# Editing a minibinder against a Listeria TNT domain-containing protein

A tryptophan sits beside a phenylalanine in a loop of the TNT domain-containing protein from Listeria fleischmannii, offering a broad aromatic surface to a binding partner. The partner here is a helical minibinder of 72 residues.

Target sequence: MQKGIMEPNNGVIIGTEKIIALQRGETFGRIGSNYGKFVAPRGTNSDKLSLASGTDTSIYKEYVVVREIPKVEVADVAPWFDKPGGGKQMLLPQSIDDLLQAGYIREIKK

Starting binder sequence: DRALKRAMIRTLDQQGHEQTKEYFKAVMKKYNLTKEELAVLFFEAVLTEGGSSPKAIEHYAKRFKKVLKEIQ

Backbone model:
Amino acid sequence: MQKGIMEPNNGVIIGTEKIIALQRGETFGRIGSNYGKFVAPRGTNSDKLSLASGTDTSIYKEYVVVREIPKVEVADVAPWFDKPGGGKQMLLPQSIDDLLQAGYIREIKK
Amino acid sequence: DRALKRAMIRTLDQQGHEQTKEYFKAVMKKYNLTKEELAVLFFEAVLTEGGSSPKAIEHYAKRFKKVLKEIQ
């Protein structure tokens, strides 16, 4: 077995879980395709998200909330893959693509 | 159970290929799963944790299939 892979605690630090609504004007970043639901505050370092070395982080986009998004599950990321974790992870109720189509979020252009 | 399913999908969504492969191998070992049983668990996880659209399901399935072929 690889170091840091054994028995993850669902990837989050126990006791940090909560459900919030993201308010209009709040922002977040997404590493990966628009078909995923896992996001983090803008600029969260990949080490704080316990992303292993060699993970492709080149697909990264930022979004602003246009309409309140309820039932967002938030937790702190557990140490994993020899990374410290401790960053905030947010699980959206729908994918980025779905939220864009429904008008809940808008991409922040650079 | 849901925690495991979420971790599987998050790993497939966010981690690199080799780390995802090693994680799924560890899951099989911990729960004494065959590859077929892992696949059933994975598709249950996709339907509950991964995404709501056919494209999201296809995206995760493609990645999972590639990983599964390299296990064992």
């Amino acid at each position: 077995m690889q170091k840091g892979i054994m028995e993850p605690n669902n990837g989050v630090i126990i006791g940090t879980e909560k459900i919030i609504a993201l308010q209009r004007g709040e922002t977040f970043g997404r590493i990966g395709s628009n078909y995923g639901k896992f996001v983090a505050p803008r600029g969260t370092n990949s080490d704080k998200l316990s992303l292993a070395s060699g993970t492709d982080t080149s697909i990264y986009k930022e979004y602003v909330v246009v309409r309140e998004i309820p039932k967002v599950e938030v937790a702190d990321v557990a140490p994993w893959f020899d990374k410290p974790g401790g960053g905030k992870q947010m699980l959206l109720p729908q994918s980025i693509d779905d939220l864009l189509q429904a008008g809940y979020i808008r991409e922040i252009k650079k | 159970d849901r925690a495991l399913k979420r971790a599987m999908i998050r790993t497939l969504d966010q981690q690199g290929h080799e780390q995802t492969k090693e994680y799924f191998k560890a899951v099989m070992k911990k729960y004494n799963l065959t590859k077929e049983e892992l696949a059933v668990l994975f598709f249950e996880a996709v339907l509950t944790e991964g995404g709501s659209s056919p494209k999201a399901i296809e995206h995760y399935a493609k990645r999972f299939k590639k990983v599964l072929k390299e296990i064992q």

All structures and outcomes described here come from computation, with nothing measured at the bench.

The tryptophan, target W80, and its neighbour F81 lie against binder helix 2. Helix 1 crosses the target strands that carry R30, F38 and L91, the loop after it meets target S50 to T55, and helix 4 reaches target Y35. Each mutant carries one edit to the binder and is compared with the baseline, the best design so far.

## A to I at position 3

Binder A3, in helix 1, only grazes target N10. With isoleucine, computed binding stays about level. The larger side chain does rest against N10, but a hydrocarbon probably gains little from so polar a partner. The baseline keeps A3.

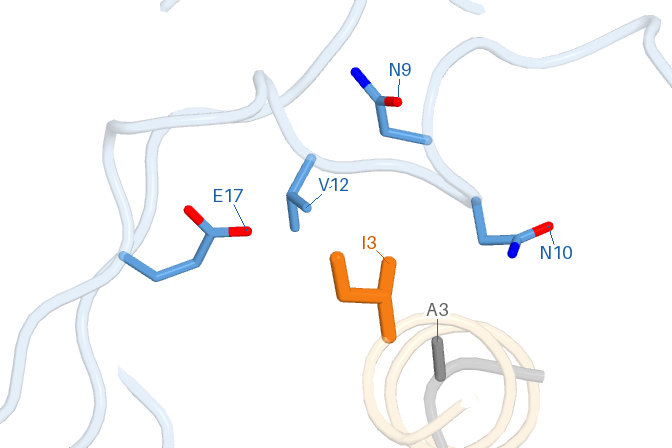
A to I at position 3 near target N9, N10, V12 and E17, with the old side chain gray, the new one orange and target residues blue. The close-ups each come from a single predicted structure, whose polar contacts are dashed; the text follows the consensus of the predictions, so the two can differ.

## K to R at position 30

In helix 2, binder K30 forms a salt bridge with target E7. Arginine leaves computed binding essentially unchanged. Although still positive, it makes no lasting contact with the target, which suggests that the bridge contributes little. K30 stays.

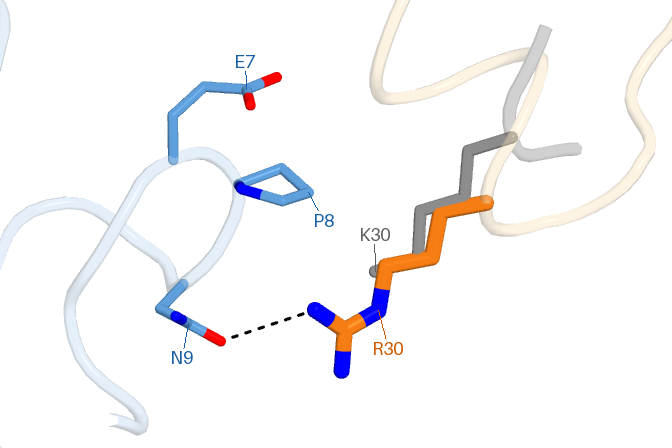
K to R at position 30, with target E7, P8 and N9.

## R to F at position 10

Binder R10, in helix 1, lies against target F38 and Q89 and hydrogen bonds to the backbone of L49. Computed binding holds steady with phenylalanine. The ring gives up the hydrogen bond but adds target L51 and W80 to the existing packing, so nonpolar contact may compensate. The edit is not carried forward.

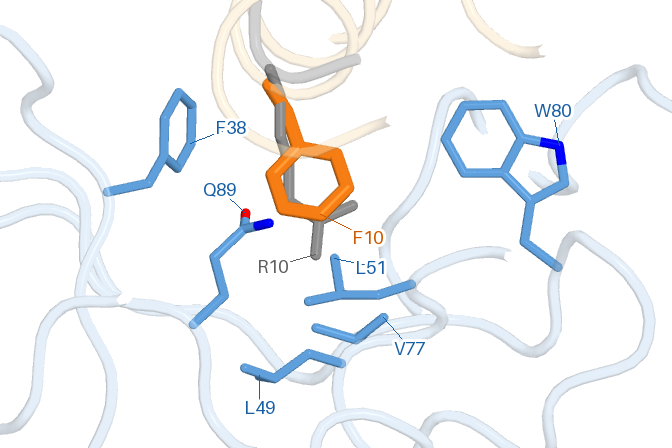
R to F at position 10, among target F38, L49, L51, W80 and Q89.

## Q to T at position 14

At the end of helix 1, binder Q14 hydrogen bonds to the backbone of target I31. Computed binding goes down with threonine. The mutant cannot be placed reliably on the target, so its contacts are unknown, though threonine is plausibly too short to make the same bond. Q14 stays.

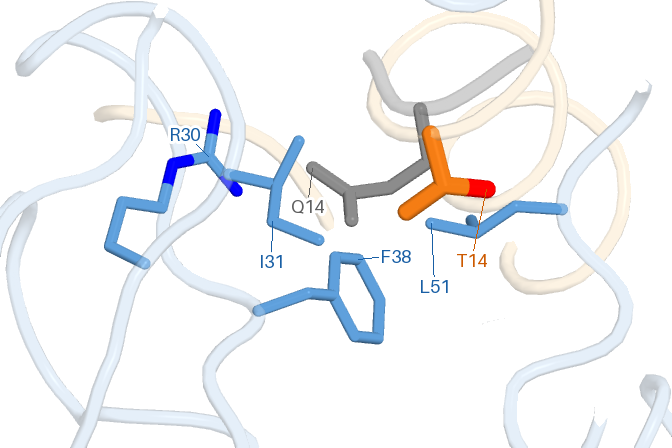
Q to T at position 14, with target R30, I31, F38 and L51.

## Q to G at position 15

Binder Q15, in the loop after helix 1, hydrogen bonds to target T55 and the backbone of S50 and A52, while nestling against L51 and F81. Glycine sends computed binding down, and no dependable arrangement of the complex emerges. Removing the side chain probably costs an anchor and loosens the loop. The baseline keeps Q15.

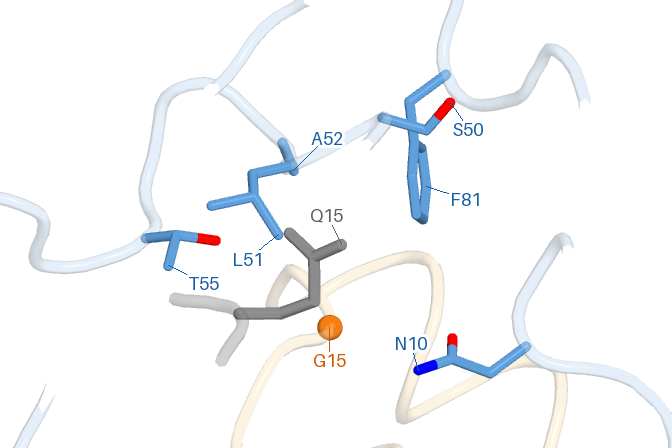
Q to G at position 15, with target S50, L51, A52, T55 and F81.

## Q to F at position 14

This mutant puts an aromatic ring in place of the binder amide that bonds to the backbone of target I31. Computed binding goes down, and the binder's placement is uncertain. Since both a smaller and a larger residue lose ground, the position likely needs glutamine's combination of reach and hydrogen bonding. Q14 is retained.

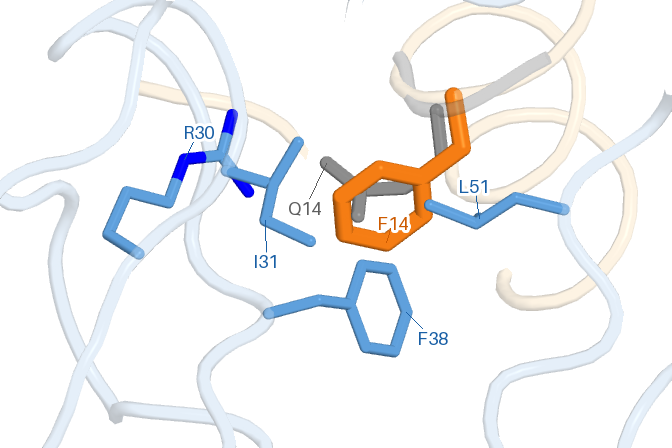
Q to F at position 14, beside target R30, I31, F38 and L51.

## Y to F at position 60

Binder Y60, in helix 4, makes only faint contact with target Y35 and G36. When phenylalanine replaces it, computed binding goes up. The ring now settles against both residues, perhaps because it can approach the loop more closely without a hydroxyl to accommodate. F60 enters the baseline.

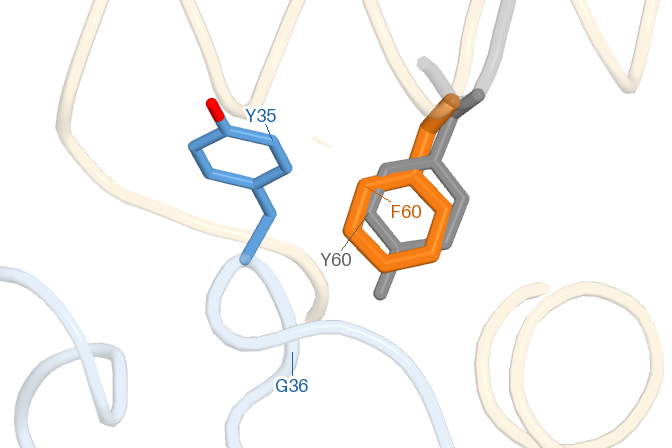
Y to F at position 60, with target Y35 and G36.

## A to Y at position 3

Tyrosine replaces binder A3, which just brushes target N10. There is no appreciable change in computed binding. The ring lies against target N10 and E17 and hydrogen bonds to E17, while the backbone of binder G50 gains a bond to target K37. As with isoleucine, added contact brings no clear benefit, possibly because this position is peripheral. A3 stays.

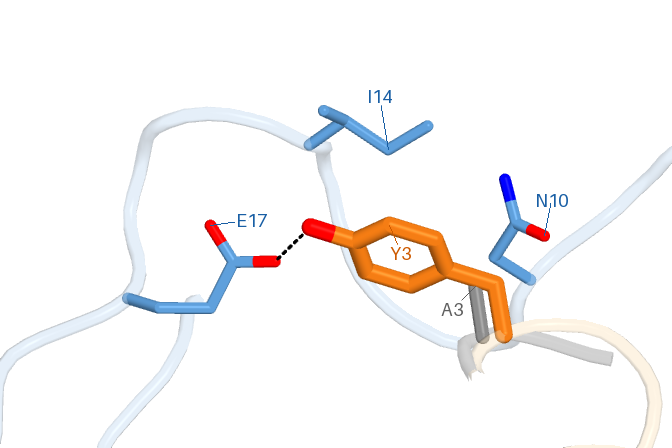
A to Y at position 3, with target N10, I14 and E17.

## A to Y at position 56

In helix 4, binder A56 rests against target Y35. Tyrosine takes computed binding up. Its ring lies against target K37, which also gains a salt bridge to binder E49 and a hydrogen bond to the backbone of binder G50. Farther off, binder Q14 meets target F38. The ring may support the lysine's hydrocarbon stem while polar groups engage its tip. Y56 joins F60 in the baseline.

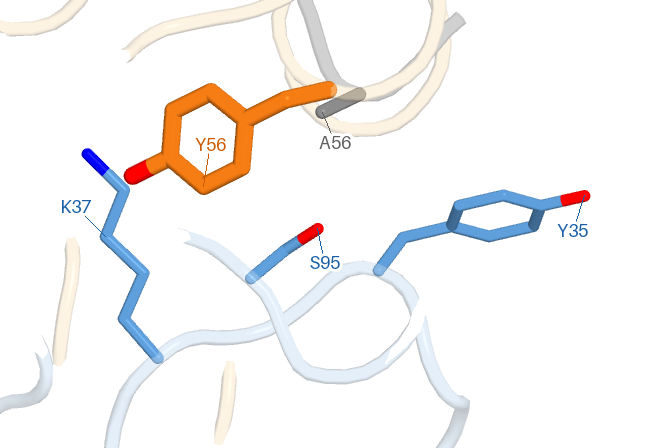
A to Y at position 56, with target Y35, K37 and S95.

## Y to P at position 56

Proline replaces the binder tyrosine that lies against target K37. Computed binding goes down. P56 touches target Y35 instead, and K37 loses its salt bridge to binder E49 and its bond to G50, although it gains one to the E49 backbone. Proline has no backbone NH and may also distort helix 4. Y56 stays.

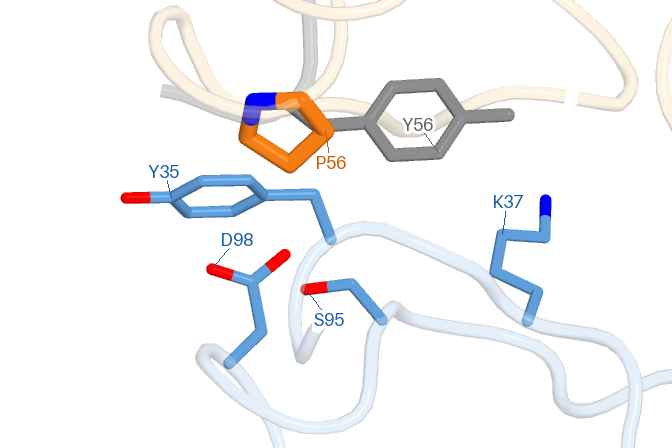
Y to P at position 56, with target Y35, K37, S95 and D98.

## Y to G at position 56

Glycine removes the side chain of binder Y56, and with it the ring's contact with target K37. Computed binding remains about the same. G56 scarcely reaches target Y35, and the bridge from binder E49 to K37 disappears, as does a bond from binder S53 to target D98. In helix 1, however, R6 gains a salt bridge to target E17 and A3 meets target N10. These gains may offset the losses, but the contacts do not settle the matter. The baseline keeps Y56.

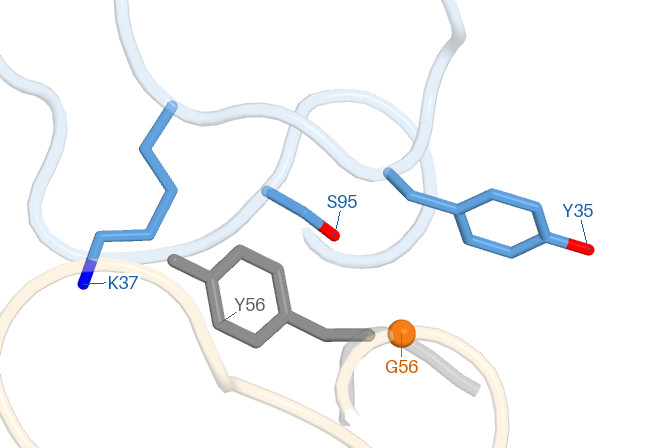
Y to G at position 56, with target Y35, K37 and S95.

## A to H at position 7

Binder A7, in the middle of helix 1, touches target N10. With histidine, computed binding goes up sharply. The imidazole fits against target E7, N10, G11 and W80, and hydrogen bonds to E7 and the N10 backbone. Elsewhere, binder A3 meets target N10 and binder Y56 adds target Y35, while binder R6 loses its bridge to target E73.

Histidine probably suits this spot because it offers a flat surface to the tryptophan and ring nitrogens to the polar groups nearby. H7 is carried forward with Y56 and F60.

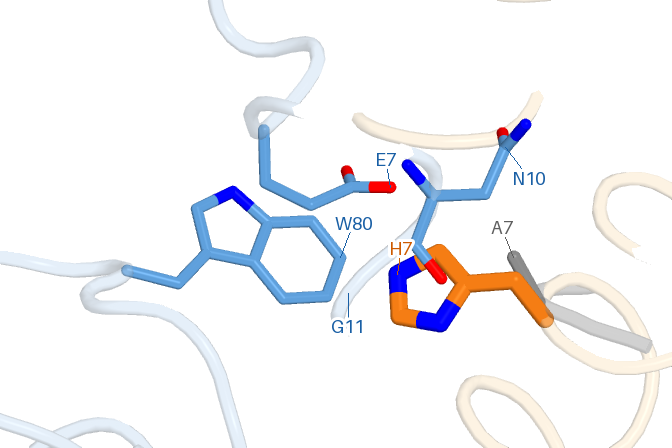
A to H at position 7, among target E7, N10, G11 and W80.

## Y to A at position 56

Binder Y56 now touches both target Y35 and K37, and this edit restores the original alanine. Computed binding goes down steeply. A56 keeps only Y35, and K37 loses its links to binder E49 and G50, bonding to the backbone of binder T48 instead. This fits a role for tyrosine in organizing contacts around K37, although the contacts do not fully explain why glycine is tolerated in the earlier baseline. Y56 stays.

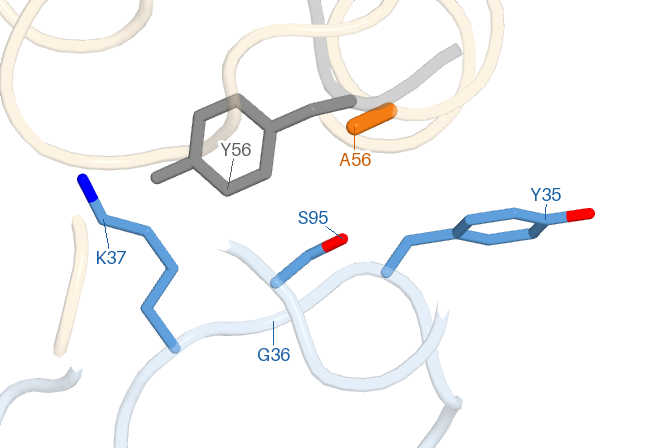
Y to A at position 56, with target Y35, G36, K37 and S95.

## Y to M at position 23

In helix 2, binder Y23 lies against target M6 and W80. Methionine brings computed binding down. It retains W80 but loses M6, and contacts along helix 1 shift, with binder R10 trading its backbone partner from target L49 to N10. A flexible chain probably spans M6 and W80 less well than a broad ring does. Y23 is retained.

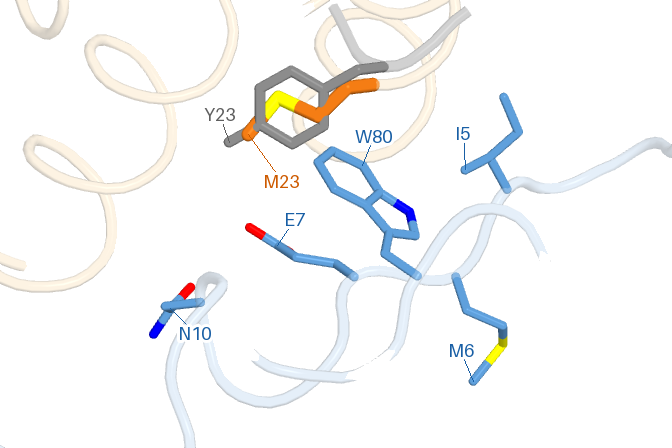
Y to M at position 23, with target I5, M6, E7, N10 and W80.

## Y to L at position 56

Leucine takes the place of the binder ring that contacts target Y35 and K37. Computed binding goes down in this mutant. L56 touches target Y35 and S95 but misses K37. Binder E49 also stops packing against K37, and binder H7 loses its hold on target E7. Hydrophobic bulk alone seems unable to stand in for tyrosine, which remains in the baseline.

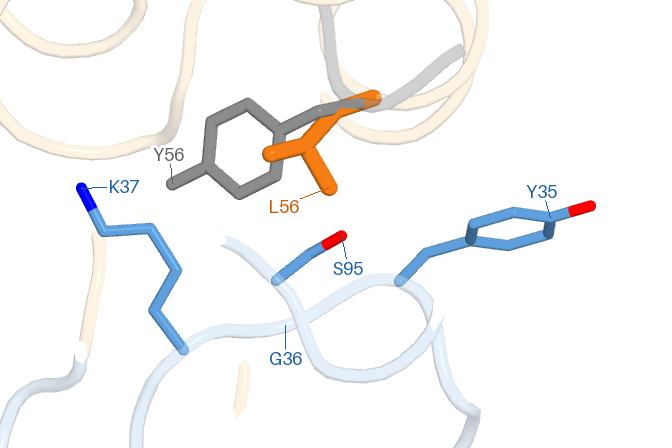
Y to L at position 56, near target Y35, G36, K37 and S95.

## Y to W at position 56

Tryptophan puts a larger ring system where binder Y56 meets target Y35 and K37. Computed binding goes down by a wide margin. W56 still lies against K37 and hydrogen bonds to the Y35 backbone, but packing against Y35 is lost, as is that between binder E49 and K37. The indole may fit this space poorly, though these modest contact changes do not explain so large a drop. Y56 stays.

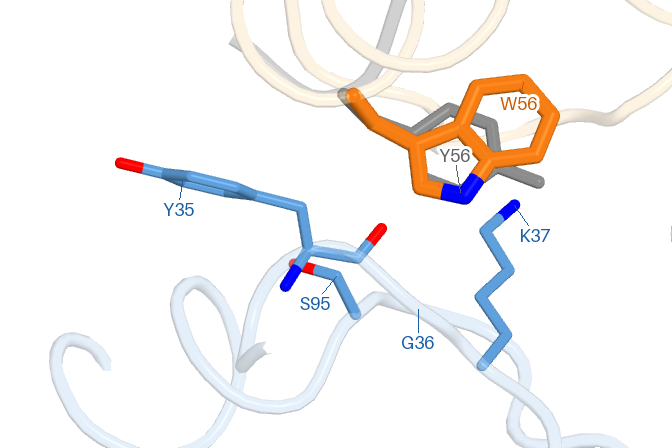
Y to W at position 56, beside target Y35, G36, K37 and S95.

## The final design

The best design combines A to H at position 7, A to Y at position 56 and Y to F at position 60. Its computed binding is far above that of the starting design, and its interface is predicted with confidence.

Final binder sequence: DRALKRHMIRTLDQQGHEQTKEYFKAVMKKYNLTKEELAVLFFEAVLTEGGSSPKYIEHFAKRFKKVLKEIQ

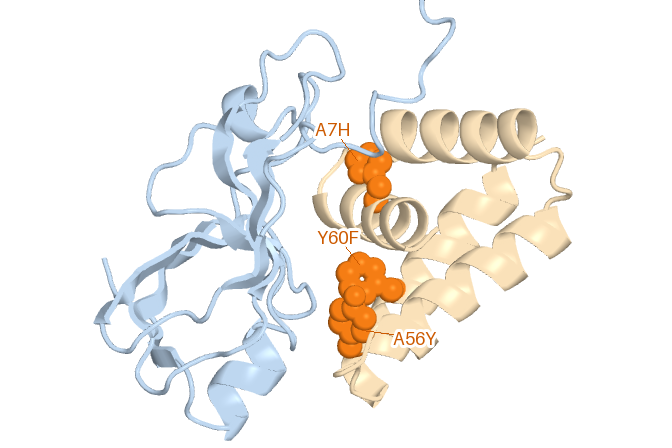
The whole final complex, with the target pale blue, the binder pale orange and the side chains that differ from the start as orange spheres.

## What this target wants from a binder

Around target W80, the predictions favor rings. Histidine at binder position 7 combines packing with hydrogen bonds to target E7 and N10, and tyrosine at position 23 spans target M6 and W80. They also favor glutamines at binder positions 14 and 15, whose amides reach the target backbone at I31, S50 and A52.

At the target loop from Y35 to K37, the predictions favor aromatic residues of a particular shape. Phenylalanine at binder position 60 lies against G36, and tyrosine at position 56 contacts Y35 and K37, with binder E49 supplying the lysine's countercharge.

The modelled results argue against threonine or phenylalanine at binder position 14, glycine at 15 and methionine at 23. At position 56 they disfavor proline, alanine, leucine and tryptophan, and glycine is neutral only as tested, without H7. Larger residues at position 3, phenylalanine at 10 and arginine at 30 make little predicted difference, so an added contact need not mean better computed binding.